# Side-chain changes in a nanobody against a DUF4286 protein

The target is a bacterial DUF4286 domain-containing protein, and the sequence shown may be a single domain of it.

Target sequence: MSASFRRFEILLPRQFNDGQPVPDEMIADTLLVLRQRFGAVSSETQIIRGLWQHEGEVHRDDLVRVFVDVPDLPEHREFFQQFKESLKAKFQQIDIWMTTYPIEIL

Starting nanobody (VHH): QLQLVESGGGLVQPGGSLRLSCEASGFTSGISYMGWYRQAPGKQRELVAFILKSGRTGYADSVKGRFTISRDNAKNTVYLQMNSLRPEDTAIYYCAADATEDDLPYYYWGKGTPVTVSS

Structure prediction before any mutation:
């Protein structure tokens, strides 16, 4: 069994697709779920520009990047798979950018 | 057993009103988010309104001023008062709730209650 850790990252929009702001409470609640489940969570705001301006899609200026570093266990992957579906519905997104990769904590 | 049960749907004429209810049962954690979604034939499911634990609400532009969401925490029930109904409001209306049970985050859906607005 590997003793390695994985990082799970989520990009959350700060606006709904119609441009209305996502209430700060929804972002905070997402962080709280992760902190309660894993004991820690990290977040930062990112600005992503110019990627969708030509096809009638909403241009997004900022996202909240949320991540946790956890032991590489199947139950954590299951957790994030379920969490992704909840976030898609709550944030009104067809998809939520969620990635994972192995990490080494020194 | 965790479940959401919607009621109050039906057939109504344009300009009429309906009040939907959604009773949540079996939840041991506080519910932080409850919402109403709808899905018309051939369309994607869309959010109609939500209400947060704080009481803060949000609405789709298409229903602002006509629909009001509220919750009764003592009954674990959320309501959607729908006024000035239009044919385009015809859809199956679903209740949803976000809760963490046994350390897993689940998004729970009701079975839906149909609403038809037709003359």
């Amino acid at each position: 069994m590997s003793a390695s850790f994985r990082r799970f990252e989520i990009l959350l929009p700060r606006q709904f697709n119609d441009g209305q702001p996502v209430p700060d409470e929804m972002i905070a609640d997402t962080l709280l779920v992760l902190r309660q489940r894993f004991g820690a969570v990290s977040s930062e705001t990112q600005i992503i520009r110019g990627l969708w301006q030509h096809e009638g899609e909403v241009h997004r200026d900022d996202l909240v990047r949320v991540f946790v570093d956890v032991p590489d266990l199947p139950e954590h992957r299951e957790f994030f798979q379920q969490f992704k579906e909840s976030l898609k519905a709550k944030f009104q997104q067809i998809d939520i950018w969620m990635t994972t990769y192995p990490i080494e904590i020194l | 057993q965790l479940q959401l049960v919607e009621s109050g749907g039906g057939l109504v004429q344009p300009g009429g009103s309906l009040r939907l209810s959604c009773e949540a049962s079996g939840f041991t954690s506080g519910i932080s988010y409850m919402g109403w979604y709808r899905q018309a034939p051939g369309k994607q499911r869309e959010l109609v309104a939500f209400i947060l634990k704080s009481g803060r609400t949000g609405y789709a532009d298409s229903v602002k001023g006509r629909f009001t969401i509220s919750r009764d925490n003592a009954k674990n029930t959320v309501y959607l008062q729908m006024n000035s109904l239009r044919p385009e409001d015809t859809a199956i209306y679903y209740c949803a709730a976000d809760a963490t049970e046994d350390d897993l985050p689940y998004y729970y859906w009701g079975k839906g209650t149909p609403v038809t607005v037709s003359s």

Both chains are numbered sequentially, without an antibody numbering scheme. The target site spans helices bearing hydrophobic residues (Met26, Phe79, Phe83, Ala89) among polar and charged ones (Glu25, Asp29, Arg37, Gln82, Ser86, Lys90), along with loop residues such as Phe16, Pro23 and Gln92. The nanobody meets it with its three binding loops, CDR1 to CDR3, and part of its framework.

All structures and binding outcomes here are computed, not measured. Each design changes the current lead, the best nanobody so far, and is compared with it.

## 1. Asp98His and Tyr107Lys

Is the Asp98His, Tyr107Lys variant a weaker or stronger partner for the target?

Prediction: Far weaker, it appears. In the starting CDR3, Asp98 forms a hydrogen bond with target Ser86 and a salt bridge with target Lys90, while Tyr107 lies against target Ser86, Ala89 and Lys90. The variant has no reliable placement on the target. Removing a negative charge and adding a positive one beside a lysine is a plausible cause, though this design cannot separate the changes.

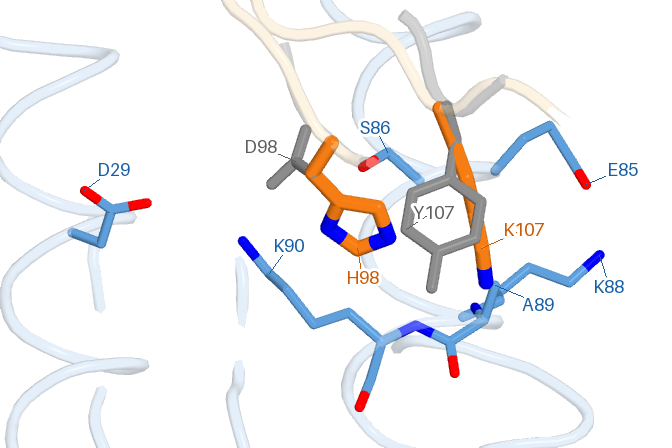
Asp98His and Tyr107Lys overlaid on the earlier pose near target Ser86, Ala89 and Lys90, with old side chains gray, new ones orange and target residues blue. In every panel, a dashed line is a polar contact in that particular model; a bond that most other predictions lack is treated as absent in the text.

## 2. Asp98Tyr

Would Asp98Tyr be a step backward for this binder?

Prediction: Yes, modelled binding worsens sharply, and no convincing complex emerges. Tyrosine is bulky and neutral, so it cannot replace the salt bridge to target Lys90 and may not fit beside target Ser86.

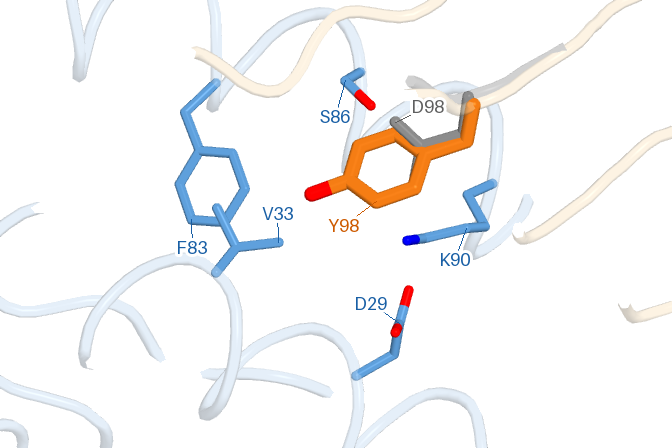
Asp98Tyr overlaid on the earlier pose, near target Asp29, Ser86 and Lys90.

## 3. Tyr107Arg

If Tyr107Arg were the only difference from the current lead, would binding remain the same?

Prediction: No, it is expected to decrease greatly. The ring covering target Ser86, Ala89 and Lys90 is gone, and the binder's position becomes uncertain. An aromatic face can rest along lysine's hydrocarbon stem, whereas arginine probably repels its charged tip.

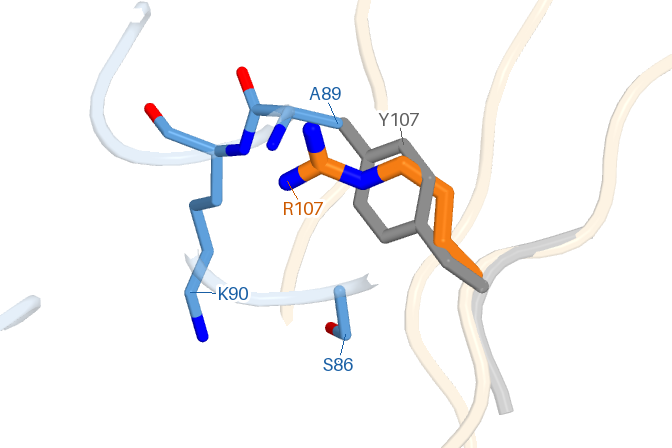
Tyr107Arg overlaid on the earlier pose, beside target Ser86, Ala89 and Lys90.

## 4. Asp103Phe and Pro105Leu

Do Asp103Phe and Pro105Leu together make a weaker or stronger partner?

Prediction: Much weaker, as modelled. In the lead's CDR3, Asp103 makes a backbone hydrogen bond to target Arg37, and Pro105 nestles against target Phe79 and Phe83. The variant's contacts cannot be assigned with confidence. Losing a rigid proline may disturb the loop's shape, but either change could be responsible.

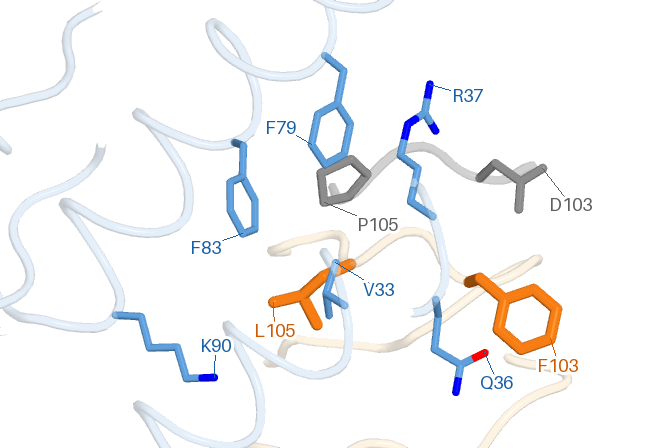
Asp103Phe and Pro105Leu with target Arg37, Phe79 and Phe83.

## 5. Tyr33Phe

Would Tyr33Phe be a step backward?

Prediction: No, a computed step forward. Both rings at this CDR1 position sit against target Met26 and Lys90, and binder Pro105 gains a contact with target Gln82. Phenylalanine lacks only the hydroxyl, which may be costly to bury against a methionine. Tyr33Phe is carried forward in the new lead.

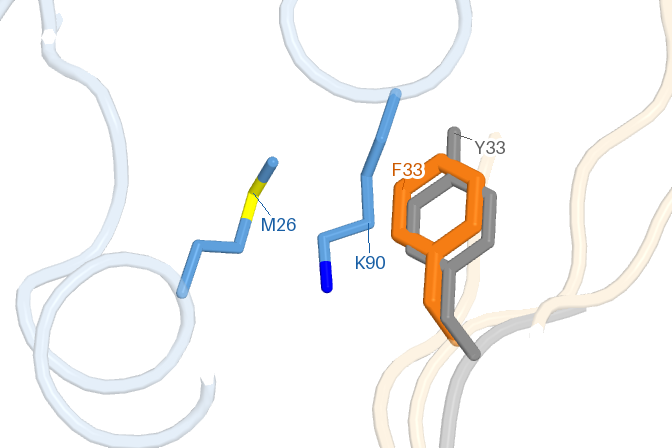
Tyr33Phe beside target Met26 and Lys90.

## 6. Tyr107Arg

With Phe33 now in the binder, would Tyr107Arg leave binding the same?

Prediction: No, predicted binding falls steeply. The lead's Tyr107 still covers target Ser86, Ala89 and Lys90, and the arginine variant finds no dependable pose. The gain in CDR1 evidently cannot offset this loss.

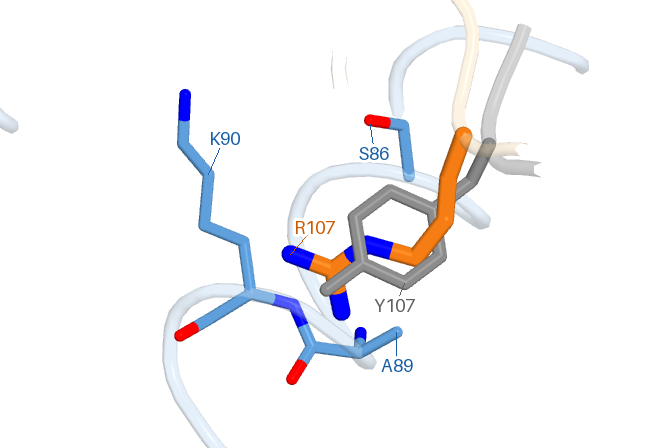
Tyr107Arg superimposed on the earlier pose, with target Ser86, Ala89 and Lys90.

## 7. Asp103Met

Is the Asp103Met variant a weaker or stronger partner?

Prediction: Weaker, it appears. Methionine rests against target Arg37, but the backbone hydrogen bond to that residue disappears, as does the contact between binder Pro105 and target Gln82. Nonpolar contact seems a poor trade here, and aspartate's negative charge may also suit the nearby arginine.

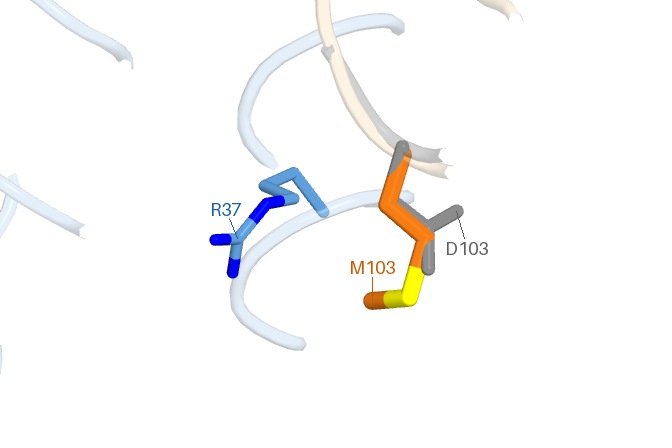
Asp103Met next to target Arg37.

## 8. Pro105Val and Tyr107Arg

Would Pro105Val with Tyr107Arg set this binder back?

Prediction: Yes, modelled binding worsens greatly. The lead's Pro105 touches target Phe79, Gln82 and Phe83, with its Tyr107 farther along the same helix, whereas the variant has no trustworthy placement. Tyr107Arg alone produces such a loss, so the valine's effect remains unknown.

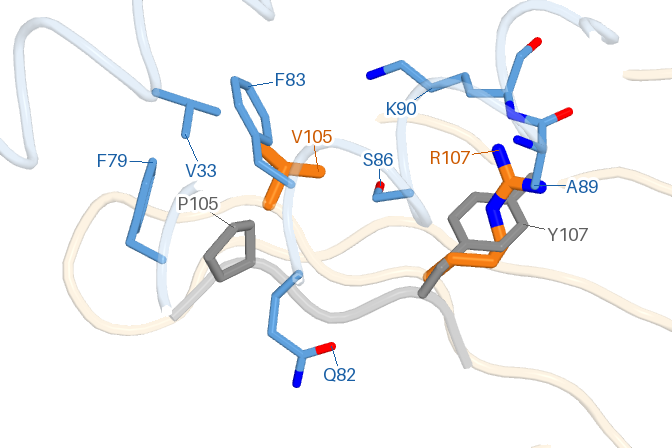
Pro105Val and Tyr107Arg overlaid on the earlier pose, near target Phe79, Phe83, Ser86 and Lys90.

## 9. Phe33Asp and Tyr107His

If Phe33Asp and Tyr107His were the only differences from the current lead, would binding remain the same?

Prediction: No, a large decrease is expected. Both original rings touch target Lys90, and binder Phe33 also meets target Met26. Without them, no clear binding arrangement emerges. Aspartate probably suits methionine poorly, and histidine offers a smaller, more polar ring, but neither change is tested alone.

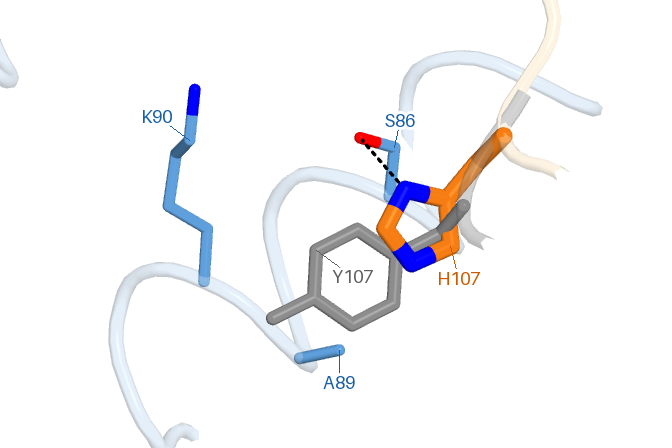
Tyr107His with target Ser86, Ala89 and Lys90.

## 10. Met34Val and Arg56Tyr

Is the Met34Val, Arg56Tyr variant a weaker or stronger partner?

Prediction: Stronger, as modelled. In CDR1, neither methionine nor valine at position 34 keeps steady contact with the target. In CDR2, tyrosine lies against target Pro23, as arginine does. A neutral side chain may suit that proline better, or valine may help from within the nanobody; the contacts do not decide. Both changes join the current lead.

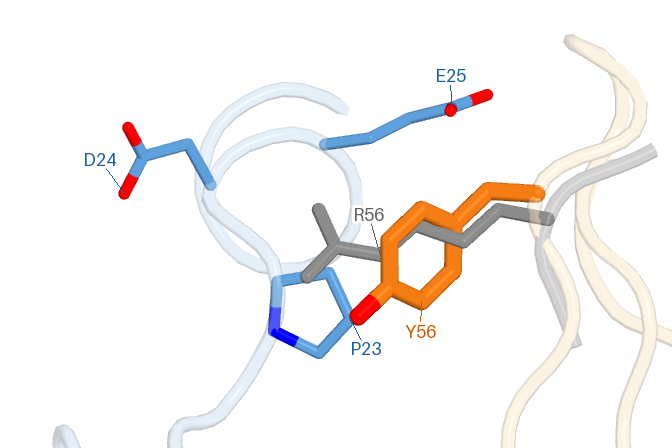
Arg56Tyr near target Pro23, Asp24 and Glu25.

## 11. Tyr56Val

Would Tyr56Val be a step backward?

Prediction: No, the computed result is more like standing still. Valine keeps the contact with target Pro23, suggesting that an aromatic ring is unnecessary here. The current lead retains Tyr56.

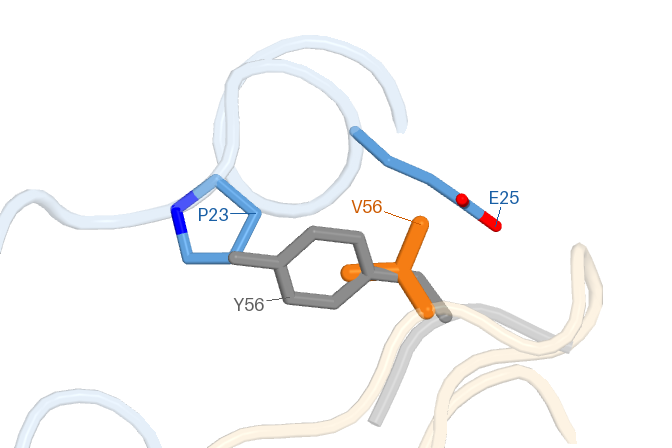
Tyr56Val near target Pro23 and Glu25.

## 12. Tyr106Phe

If Tyr106Phe were the only change, would binding remain the same?

Prediction: No, it is expected to decrease. Either CDR3 ring touches target Gln82, but contacts shift elsewhere. Binder Tyr37 and Trp109 gain packing against target Ala89, and binder Lys53 gains a backbone hydrogen bond to target Glu25. Meanwhile, binder Tyr59 and Lys64 lose hydrogen bonds to target Gln20, and binder Leu104 leaves target Phe79. Removing the hydroxyl may seat the whole nanobody less favorably.

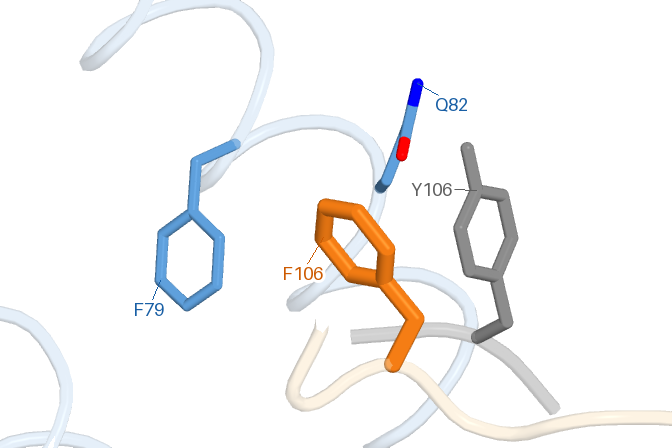
Tyr106Phe beside target Phe79 and Gln82.

## 13. Tyr107Arg

Does Tyr107Arg make the current lead, now carrying Val34 and Tyr56, a weaker or stronger partner?

Prediction: Far weaker, it appears. Tyrosine's fit against target Ser86, Ala89 and Lys90 again gives way to an uncertain complex. The same result in three backgrounds points to a local preference.

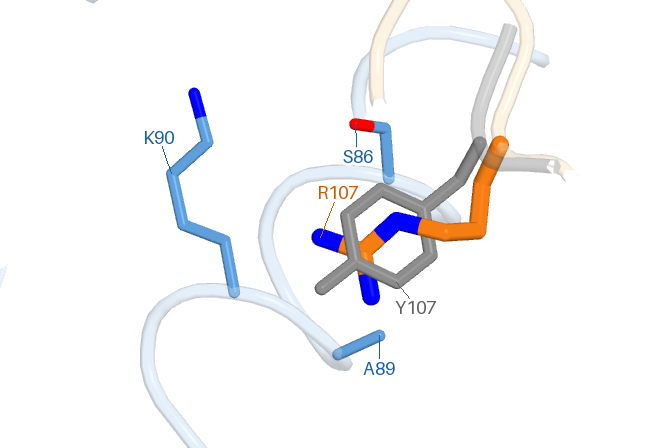
Tyr107Arg with target Ser86, Ala89 and Lys90.

## 14. Phe33Trp

Would Phe33Trp be a step backward for this binder?

Prediction: Yes, predicted binding worsens severely. Phenylalanine fits against target Met26 and Lys90, while the tryptophan variant cannot be placed reliably. Since phenylalanine also outranks tyrosine, this space probably favors a compact, wholly nonpolar ring.

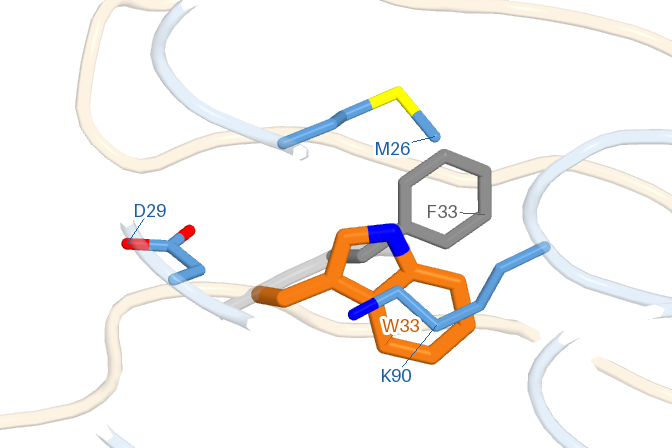
Phe33Trp among target Met26, Asp29 and Lys90.

## 15. Ser32Asn and Leu104Tyr

If only Ser32Asn and Leu104Tyr distinguished a design from the current lead, would binding remain the same?

Prediction: No, modelled binding decreases. In CDR1, Ser32 sits against target Asp29, which asparagine only grazes. In CDR3, tyrosine keeps leucine's contact with target Phe79 and adds target Gln82. Binder Tyr37 and Pro105 also gain packing against target Ala89 and Val33, respectively. Added contacts thus need not improve a design, and this pair alone does not reveal which change is costly.

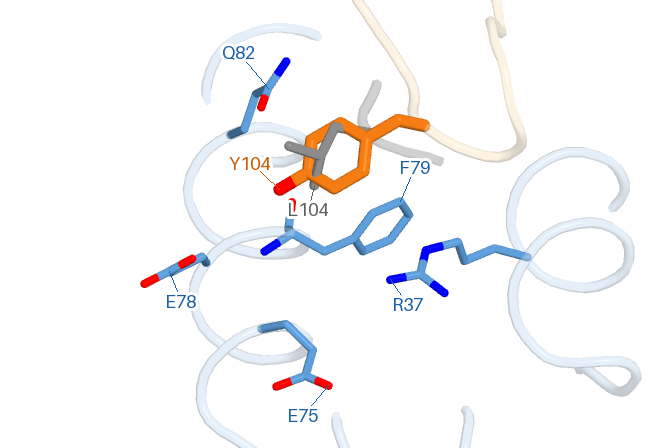
Leu104Tyr near target Glu78, Phe79 and Gln82.

## 16. Ser32Asn

Is the variant with Ser32Asn alone a weaker or stronger partner?

Prediction: Weaker, as computed. Asparagine now forms a hydrogen bond with target Asp29, so the contacts do not explain the loss. The smaller serine may simply fit better. This change could account for the previous result, leaving the effect of Leu104Tyr unsettled.

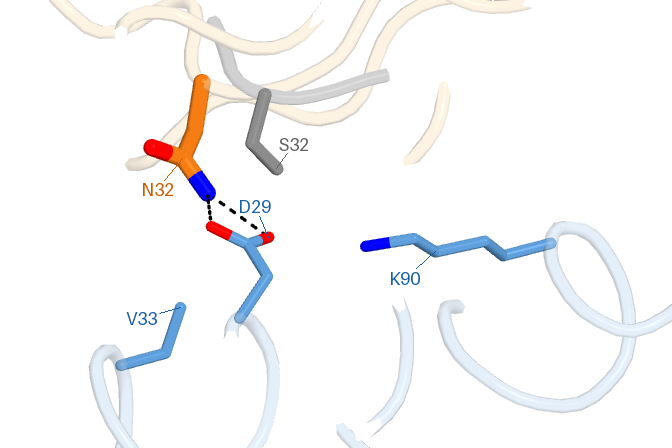
Ser32Asn with target Asp29, Val33 and Lys90.

## 17. Lys53Arg

Would Lys53Arg set the binder back?

Prediction: No, predicted binding stays about where it is. Both positive side chains at this CDR2 position only brush target Glu25, which probably explains the tolerance. The current lead keeps Lys53.

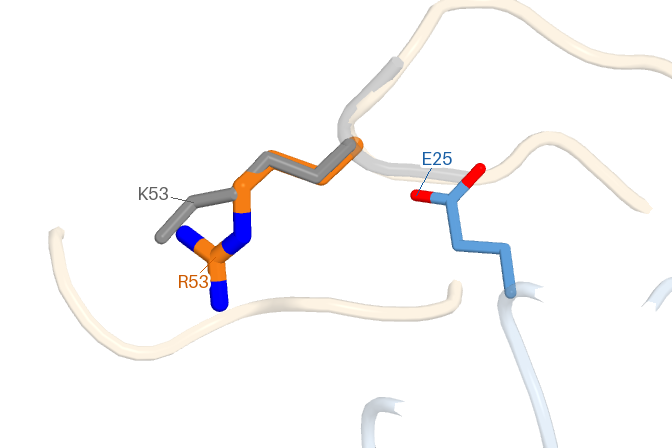
Lys53Arg near target Glu25.

## 18. Ser54Val

If Ser54Val were the only difference from the current lead, would binding remain the same?

Prediction: No, it is expected to increase. In CDR2, Ser54 makes backbone and side-chain hydrogen bonds to target Glu25, whereas valine has no lasting target contact. The framework contacts also rearrange. Binder Tyr37 moves its hydrogen bond from the backbone of target Ala89 to that of Lys90, and binder Arg45 takes over from Leu47 in packing and hydrogen bonding with target Gln92. The benefit may therefore come indirectly, from a shifted pose. Ser54Val is kept.

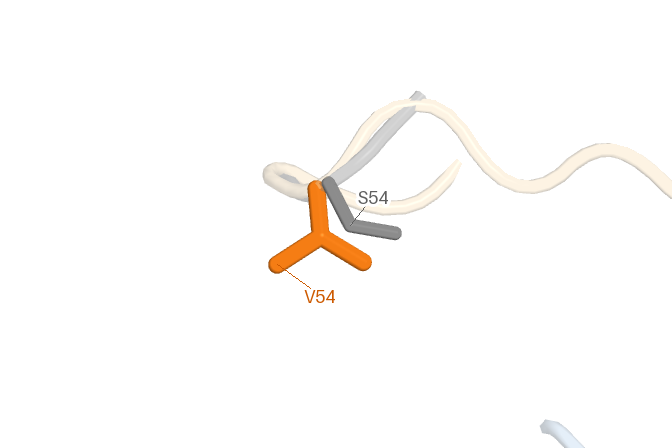
Ser54Val with the old binder overlaid on the new pose and no target residue near enough to draw.

## What the target favors

The best design carries Tyr33Phe, Met34Val, Ser54Val and Arg56Tyr. Its predicted binding is far better than that of the start, and its interface is modelled with moderate confidence.

Best design: QLQLVESGGGLVQPGGSLRLSCEASGFTSGISFVGWYRQAPGKQRELVAFILKVGYTGYADSVKGRFTISRDNAKNTVYLQMNSLRPEDTAIYYCAADATEDDLPYYYWGKGTPVTVSS

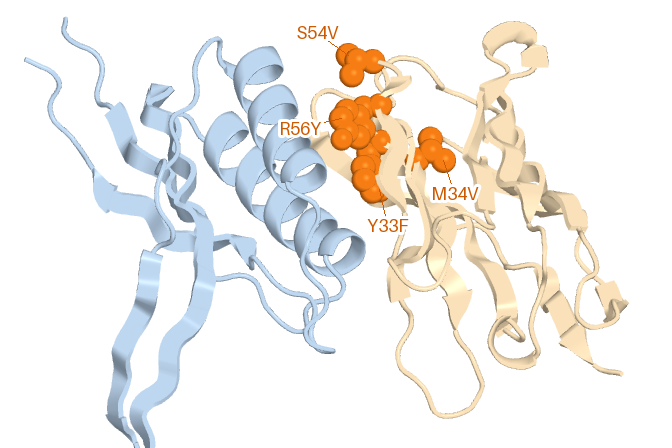
The whole final complex, with the target pale blue, the binder pale orange and side chains that differ from the start as orange spheres.

The predictions favor a binder that surrounds target Lys90 with an acidic Asp98 and the aromatic rings of Phe33 and Tyr107. They disfavor tyrosine at binder position 98, tryptophan at 33 and arginine at 107, each of which brings a large loss on its own.

Along the same target helix, they favor keeping binder Tyr106, hydroxyl included, against target Gln82. Binder Pro105 covers target Phe79 and Phe83 and looks worth keeping, although it is never changed alone. Framework residues Tyr37, Arg45, Leu47 and Trp109 extend the interface, as do Phe50 and Leu52 in CDR2, but their preferences are untested.

Elsewhere in the binder, the predictions prefer serine to asparagine at 32, aspartate to methionine at 103 and valine to serine at 54. They accept lysine or arginine at 53 and tyrosine or valine at 56. An extra hydrogen bond or a larger side chain is not enough in itself to improve predicted binding to this target.